# Editing a minibinder against a YicC-like domain

The target is a bacterial endoribonuclease YicC-like C-terminal domain-containing protein.

Target sequence: MKELKAGREREGAELARLINDRLTSIEEDVVTLRVLVPQMLATQRQKVLDRFADMKAEMDPQRLEQEMVMLAQKSDVAEELDRLSTHIIEVRRVLKSGGAAGRRLDFLMQELNREANTLGSKAFDPRSTQAAVNLKVLIEQMREQVQNIE

Starting binder sequence: HGRSDADSERDLREMIREIIIPLLLDQRRAVKEMLREVDASDDDSEEARIKRKALRDQIARIDRRLDYFRSQ

Predicted complex (target, then binder):
């Protein structure tokens, strides 16, 4: 019995290490995105202004600015990045607390995946698309390991 | 200057048609290029399979957004 329990404890430690490594990678991606998102929004704004100039549209400058603000809001992922950071902290907390963590971890993996999906749906720049894809890879790798928990 | 509500609605529809939809199509093209690169690598790893699925899901999301804005 002691050898069986020691084997399962070692498996639990290995799972926690794998998940923590993936969380660290996600944290690094979040930090990078916090730097890049303002740059990507500026690029998007310029693309819209260029297409507006090509249209030779007589759109009211005030109305154009309102639409640019609305477009930027639909492309802004600051809340998703904040929620990713919060979920990461909670996953680490659950891993440290032990016990019957499988359902809690599975729920948190679904929440992480939701944020990555929303980030992807707001992506408008190849860099943010690539980031969303990378996050989904990391989250799925963790989710597969969590699903191996009884 | 004094723009009517009808002018504002026309401006919005024109912006959607001439600005938003082309931006979505550019995004779609970029994602399809990423998918093509993964397919060309002949990588059969689990990471590659997850990446392909994520890219296809992204294309589907862009297509749903296109359908929404085209119905405006």
């Amino acid at each position: 019995m002691k050898e069986l329990k020691a084997g399962r404890e070692r498996e639990g430690a290995e799972l926690a290490r794998l998940i923590n490594d993936r969380l660290t990678s996600i944290e690094e991606d979040v930090v990078t995105l916090r730097v890049l998102v303002p740059q990507m929004l500026a690029t998007q704004r310029q693309k819209v202004l260029d297409r507006f100039a090509d249209m030779k549209a007589e759109m009211d400058p005030q109305r154009l600015e309102q639409e640019m603000v609305m477009l930027a809001q639909k492309s802004d992922v600051a809340e998703e990045l904040d929620r990713l950071s919060t979920h990461i902290i909670e996953v680490r907390r659950v891993l440290k607390s032990g016990g019957a963590a499988g359902r809690r971890l599975d729920f948190l993996m679904q929440e992480l995946n939701r944020e990555a999906n929303t980030l992807g749906s707001k992506a408008f720049d190849p860099r943010s698309t690539q980031a969303a894809v990378n996050l989904k890879v990391l989250i799925e790798q963790m989710r597969e390991q969590v699903q191996n928990i009884e | 200057h004094g723009r009517s509500d009808a002018d504002s609605e026309r401006d919005l529809r024109e912006m959607i048609r001439e600005i938003i939809i082309p931006l979505l199509l550019d995004q779609r093209r970029a994602v399809k290029e990423m998918l093509r690169e993964v397919d060309a690598s002949d990588d059969d790893s689990e990471e590659a399979r997850i990446k392909r699925k994520a890219l296809r899901d992204q294309i589907a999301r862009i297509d749903r957004r296109l359908d929404y804005f085209r119905s405006q």

Every structure and outcome here comes from computation, and none from a laboratory measurement.

## 1. Gln27 to Asn

Gln27, on the binder's first helix, hydrogen-bonds to the backbone of target Ala123 and rests against Phe124. What happens when it shortens to Asn?

Prediction: Binding is predicted to improve greatly. Asn27 stays against target Phe124 and now packs on and hydrogen-bonds to Thr129. The shorter amide probably suits the spacing where this target loop meets a helix. This variant becomes the parent, the design that further edits build on.

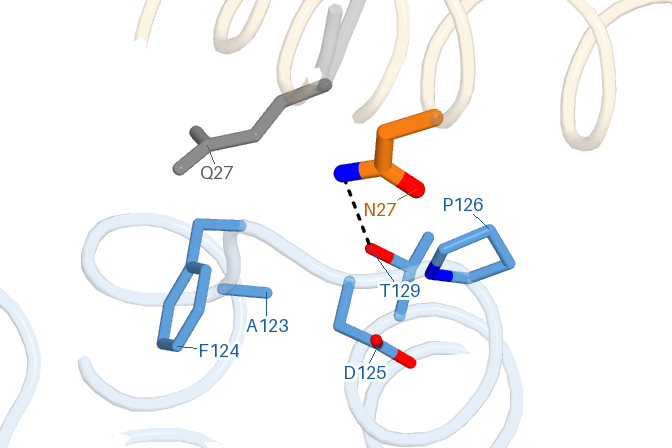
Gln27 to Asn beside target Ala123, Phe124 and Thr129, with the old side chain gray, the new one orange and target residues blue. In every panel, a dashed line is a polar contact in that particular model; the text counts only contacts that most of the models share.

## 2. Arg65 to Asn

On the binder's second helix, Arg65 hydrogen-bonds to the backbone of target Ala123. How does Asn compare?

Prediction: The edit is predicted to strengthen binding and is carried forward. Asn65 bonds to the backbone of target Ser121 and packs against Phe124. A compact amide may reach this backbone with less loss of freedom than a long, flexible arginine.

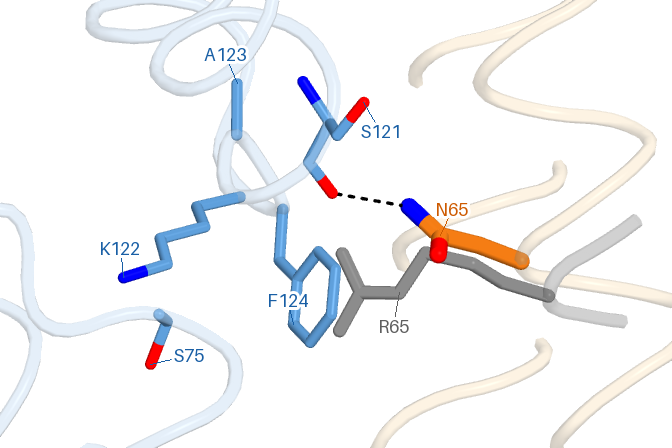
Arg65 to Asn near target Ser121, Ala123 and Phe124.

## 3. Met34 to Leu

Binder Met34 only grazes target Gln130. Does a branched Leu make a difference?

Prediction: Predicted binding is essentially unchanged, so the parent stays. Leu34 brushes Gln130 just as lightly, suggesting that this position is too peripheral to distinguish similar hydrophobic side chains.

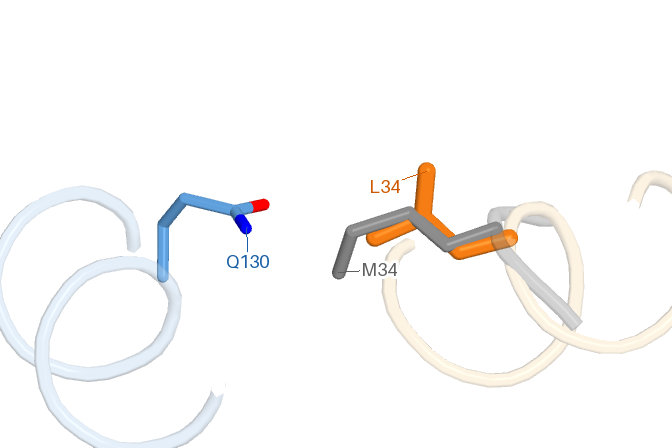
Met34 to Leu beside target Gln130.

## 4. Arg13 to Phe and Ile16 to Met

On the binder's first helix, Arg13 forms a salt bridge with target Glu67, and Ile16 sits against target Val48 and Leu71. What follows from replacing both?

Prediction: The pair is predicted to weaken binding sharply and is dropped. Phe13 finds no lasting contact, while Met16 touches target Glu67 and Leu71 but not Val48. The lost charge pair, the altered hydrophobic fit or both could be responsible.

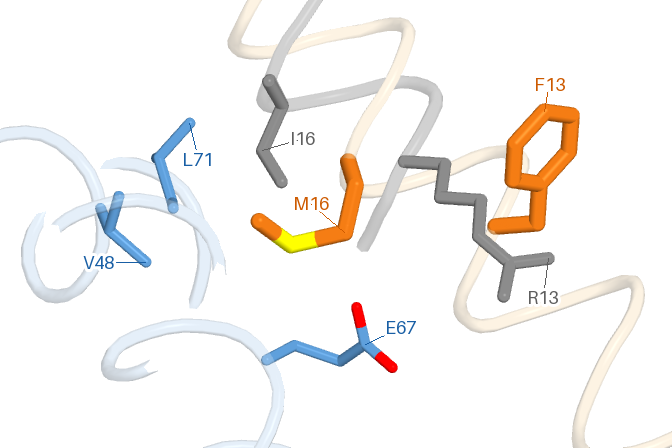
Arg13 to Phe and Ile16 to Met, with target Val48, Glu67 and Leu71.

## 5. Lys53 to Gln

Lys53, on the binder's second helix, has no consistent contact with the target. Does its charge matter?

Prediction: Expected binding holds steady, and the parent keeps Lys53. Gln53 also stays clear of the target, which probably explains why removing the charge does so little.

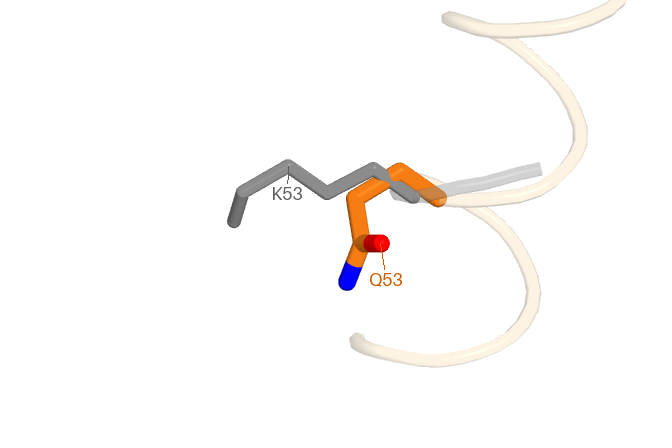
Lys53 to Gln, with no target residue near enough to draw.

## 6. Leu23 to Phe and Gln58 to His

Binder Leu23 lightly brushes target Phe124. Binder Gln58 hydrogen-bonds to the backbone of target Gly120 and packs against that residue, Thr129 and Val133. What do rings do at these positions?

Prediction: Together they are predicted to impair binding severely, and neither is kept. The variant has no reliable placement on the target, so its contacts cannot be read. His may be too rigid to reproduce the glutamine's bond, or Phe may crowd the interface, but the edits cannot be judged separately.

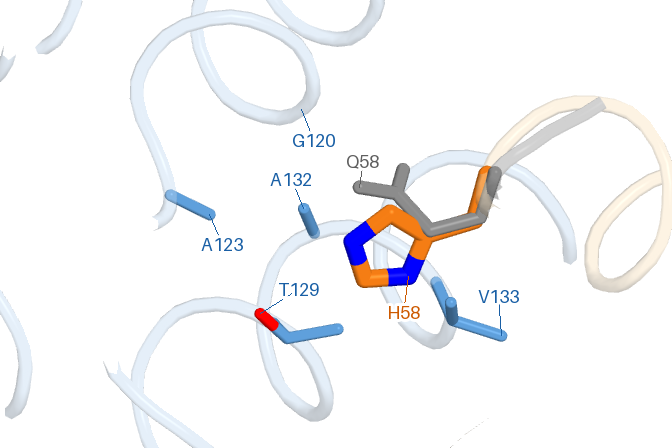
Gln58 to His, with the variant laid onto the parent's pose near target Gly120, Thr129 and Val133.

## 7. Leu24 to Ile

Binder Leu24 lies against the ring of target Phe124. What changes with its isomer, Ile?

Prediction: Little changes in predicted binding, and Leu24 remains. Ile24 meets the same ring, so either aliphatic shape seems adequate. Elsewhere, binder Asn27 gains contacts with the target loop, while the salt bridge from binder Arg13 to target Glu67 disappears.

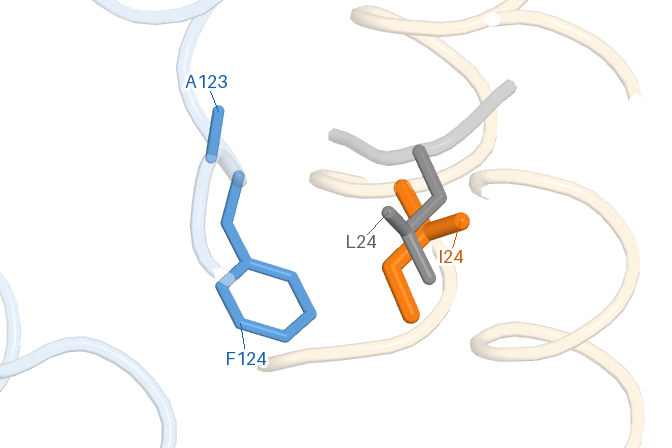
Leu24 to Ile beside target Ala123 and Phe124.

## 8. Arg13 to Tyr and Leu24 to Phe

In the parent, Arg13 pairs with target Glu67 and Leu24 touches target Phe124. How does the binder fare with aromatics at both?

Prediction: This variant is predicted to weaken binding greatly and is set aside. Phe24 still touches target Phe124, but Tyr13 has no stable partner. Both variants with an aromatic at 13 fare badly, which may point to a need for Arg. However, each carries a second edit, and variant 7 loses the salt bridge at no clear cost.

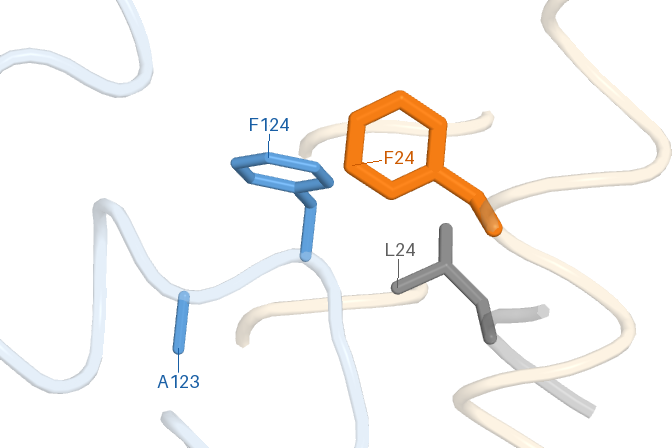
Leu24 to Phe beside target Ala123 and Phe124.

## 9. Asp11 to Val

Asp11, early in the binder's first helix, makes no sustained target contact. What does a hydrophobic Val do here?

Prediction: Binding is predicted to stay about level, so Asp11 is retained. Val11 does reach target Phe52 and Met55, a chemically suitable patch. The contacts do not explain why this brings no gain.

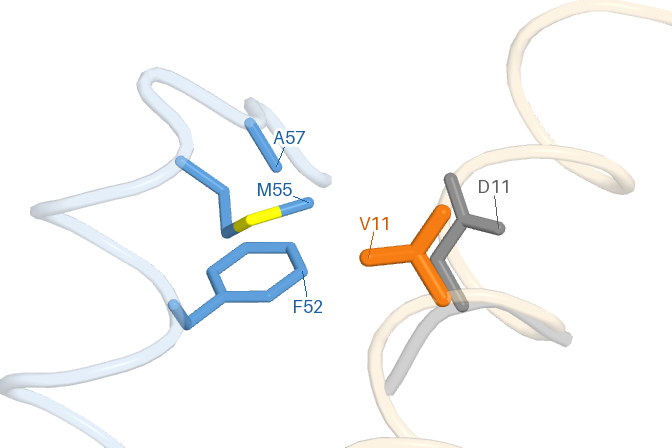
Asp11 to Val near target Phe52 and Met55.

## 10. Ala30 to Arg and Asp57 to Glu

Neither Ala30, on the binder's first helix, nor Asp57, on its second, steadily touches the target. What comes of lengthening both?

Prediction: The two edits are predicted to improve binding, and this variant becomes the parent. Arg30 packs against target Pro126, and Glu57 forms a salt bridge with target Lys136. Extra reach is the likely reason, as Glu carries the same charge as Asp one carbon farther out. Either edit, or both, may supply the gain.

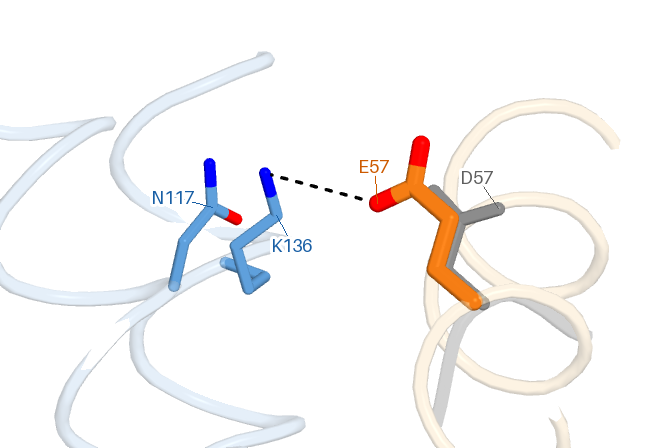
Asp57 to Glu near target Asn117 and Lys136.

## 11. Ile16 to Ala

Binder Ile16 nestles against target Leu71. What happens when it is trimmed to Ala?

Prediction: This single edit is predicted to impair binding heavily, so Ile16 stays. Ala16 still touches target Leu71, as well as Glu67, but a methyl group probably fills the space poorly. Binder Ile20 also loses its contact with target Gln44, and binder Phe69 with target Leu71, suggesting that Ile16 supports the surrounding packing.

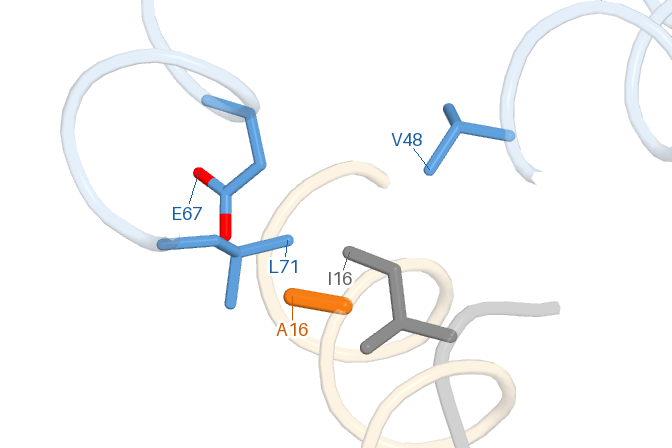
Ile16 to Ala among target Val48, Glu67 and Leu71.

## 12. Glu9 to Ile and Tyr68 to His

Binder Glu9 forms a salt bridge with target Arg63, while binder Tyr68 packs against and hydrogen-bonds to target Lys74. What is the effect of exchanging both?

Prediction: No clear shift in binding is predicted, and the parent stands. Ile9 trades the salt bridge for packing on target Met59 and Arg63, and His68 keeps the hydrogen bond to Lys74. Both substitutes may be adequate, or their effects may cancel.

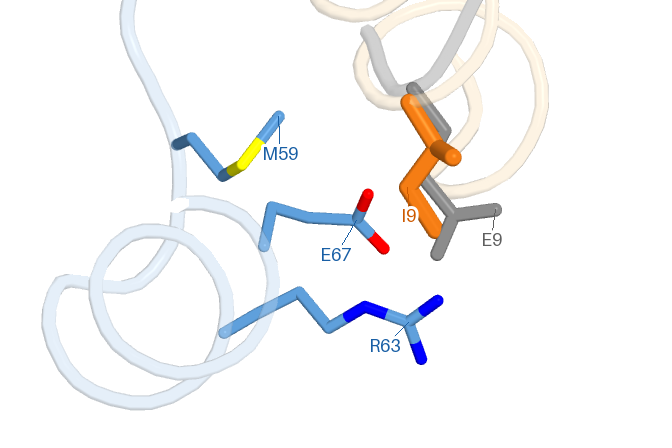
Glu9 to Ile near target Met59, Arg63 and Glu67.

## 13. Glu47 to Ser

Glu47, on the binder's second helix, just skims target Gln141. Does a small, neutral Ser alter anything?

Prediction: Computed binding is much the same, and the edit is not adopted. Ser47 is equally marginal beside Gln141, so neither length nor charge seems important here.

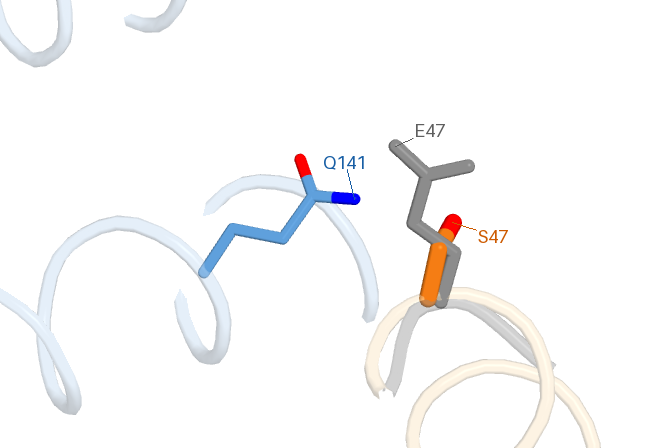
Glu47 to Ser beside target Gln141.

## 14. Ile50 to Leu

Binder Ile50 lies along a target helix, touching Val137, Glu140, Gln141 and Glu144. How does Leu fit?

Prediction: The variant is expected to bind about as well as the parent, which keeps Ile50. Leu50 touches only target Glu140 and Gln141. This largely polar surface may not demand a precise hydrophobic shape.

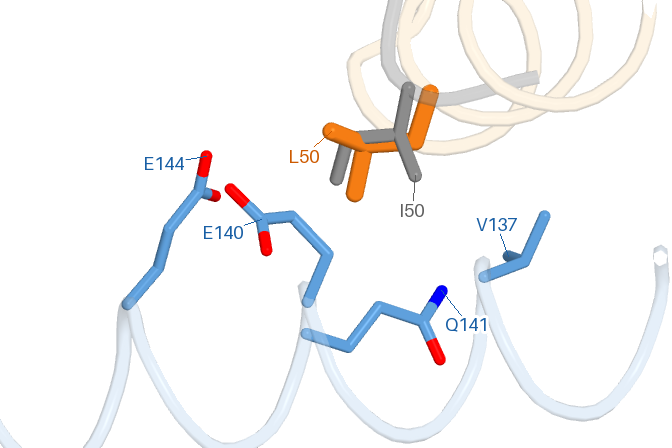
Ile50 to Leu against target Val137, Glu140, Gln141 and Glu144.

## 15. Ile19 to Trp

Binder Ile19 rests on target Lys47 and Val48. What does the much larger Trp do?

Prediction: Trp is predicted to weaken binding and is not kept. It contacts target Gln44, Lys47 and Leu71 but leaves Val48. Meanwhile, binder Ile16 loses target Leu71 and binder Leu12 loses target Leu64, so the bulky ring probably displaces useful neighbors.

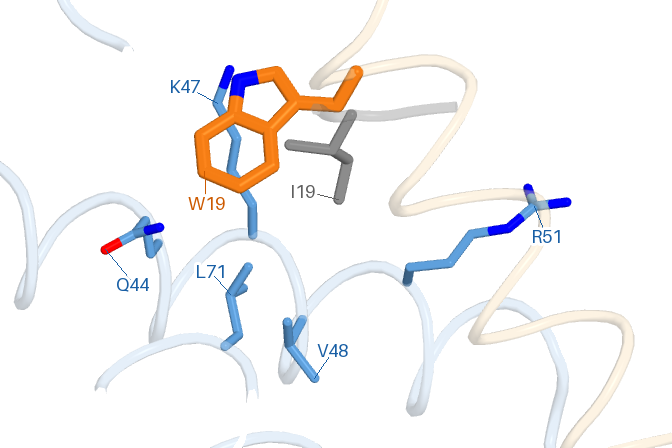
Ile19 to Trp among target Gln44, Lys47, Val48 and Leu71.

## 16. Ile19 to Val

What if the same binder Ile19, against target Lys47 and Val48, becomes the smaller Val?

Prediction: Binding is predicted to be largely unaffected, and the parent is retained. Val19 preserves both contacts, suggesting that a compact branched side chain is enough.

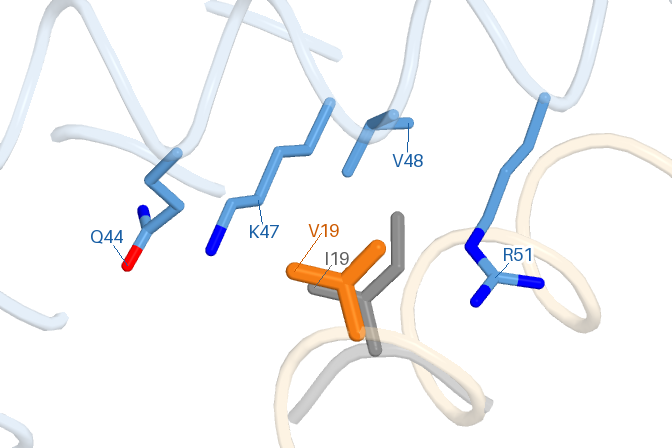
Ile19 to Val near target Lys47 and Val48.

## What does this target want from a binder?

The best design is variant 10, which carries Gln27 to Asn, Arg65 to Asn, Ala30 to Arg and Asp57 to Glu. It is predicted to bind far better than the starting design, with a confidently modelled interface.

Final binder sequence: HGRSDADSERDLREMIREIIIPLLLDNRRRVKEMLREVDASDDDSEEARIKRKALREQIARIDRNLDYFRSQ

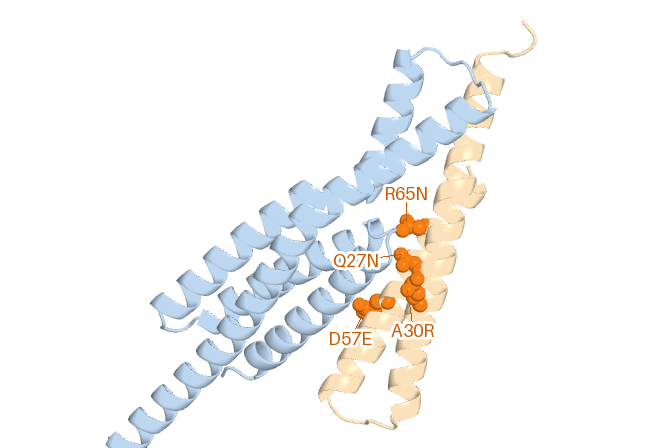
The final complex, with the target pale blue, the binder pale orange and side chains that differ from the start as orange spheres.

The predictions favor short amides around the target's Phe124 loop: binder Asn27 bonds to target Thr129 and the Phe124 backbone, and binder Asn65 to the Ser121 backbone. Nearby, binder Gln58 bonds to the backbone of target Gly120, though its importance is not tested alone.

Along the binder's first helix, they favor aliphatic side chains of moderate size: Ile16 against target Leu71, Ile or Val at 19 against target Val48, and Leu or Ile at 24 against target Phe124. They also favor, as a pair, binder Arg30 on target Pro126 and binder Glu57 opposite target Lys136. Keeping binder Arg13 opposite target Glu67 is the cautious choice, while binder positions 11, 34, 47, 50 and 53 tolerate the substitutions tried.

The predictions argue against shrinking binder position 16 to Ala or enlarging 19 to Trp. They also disfavor Phe13 with Met16, Tyr13 with Phe24, and Phe23 with His58, without showing which member of each pair is responsible.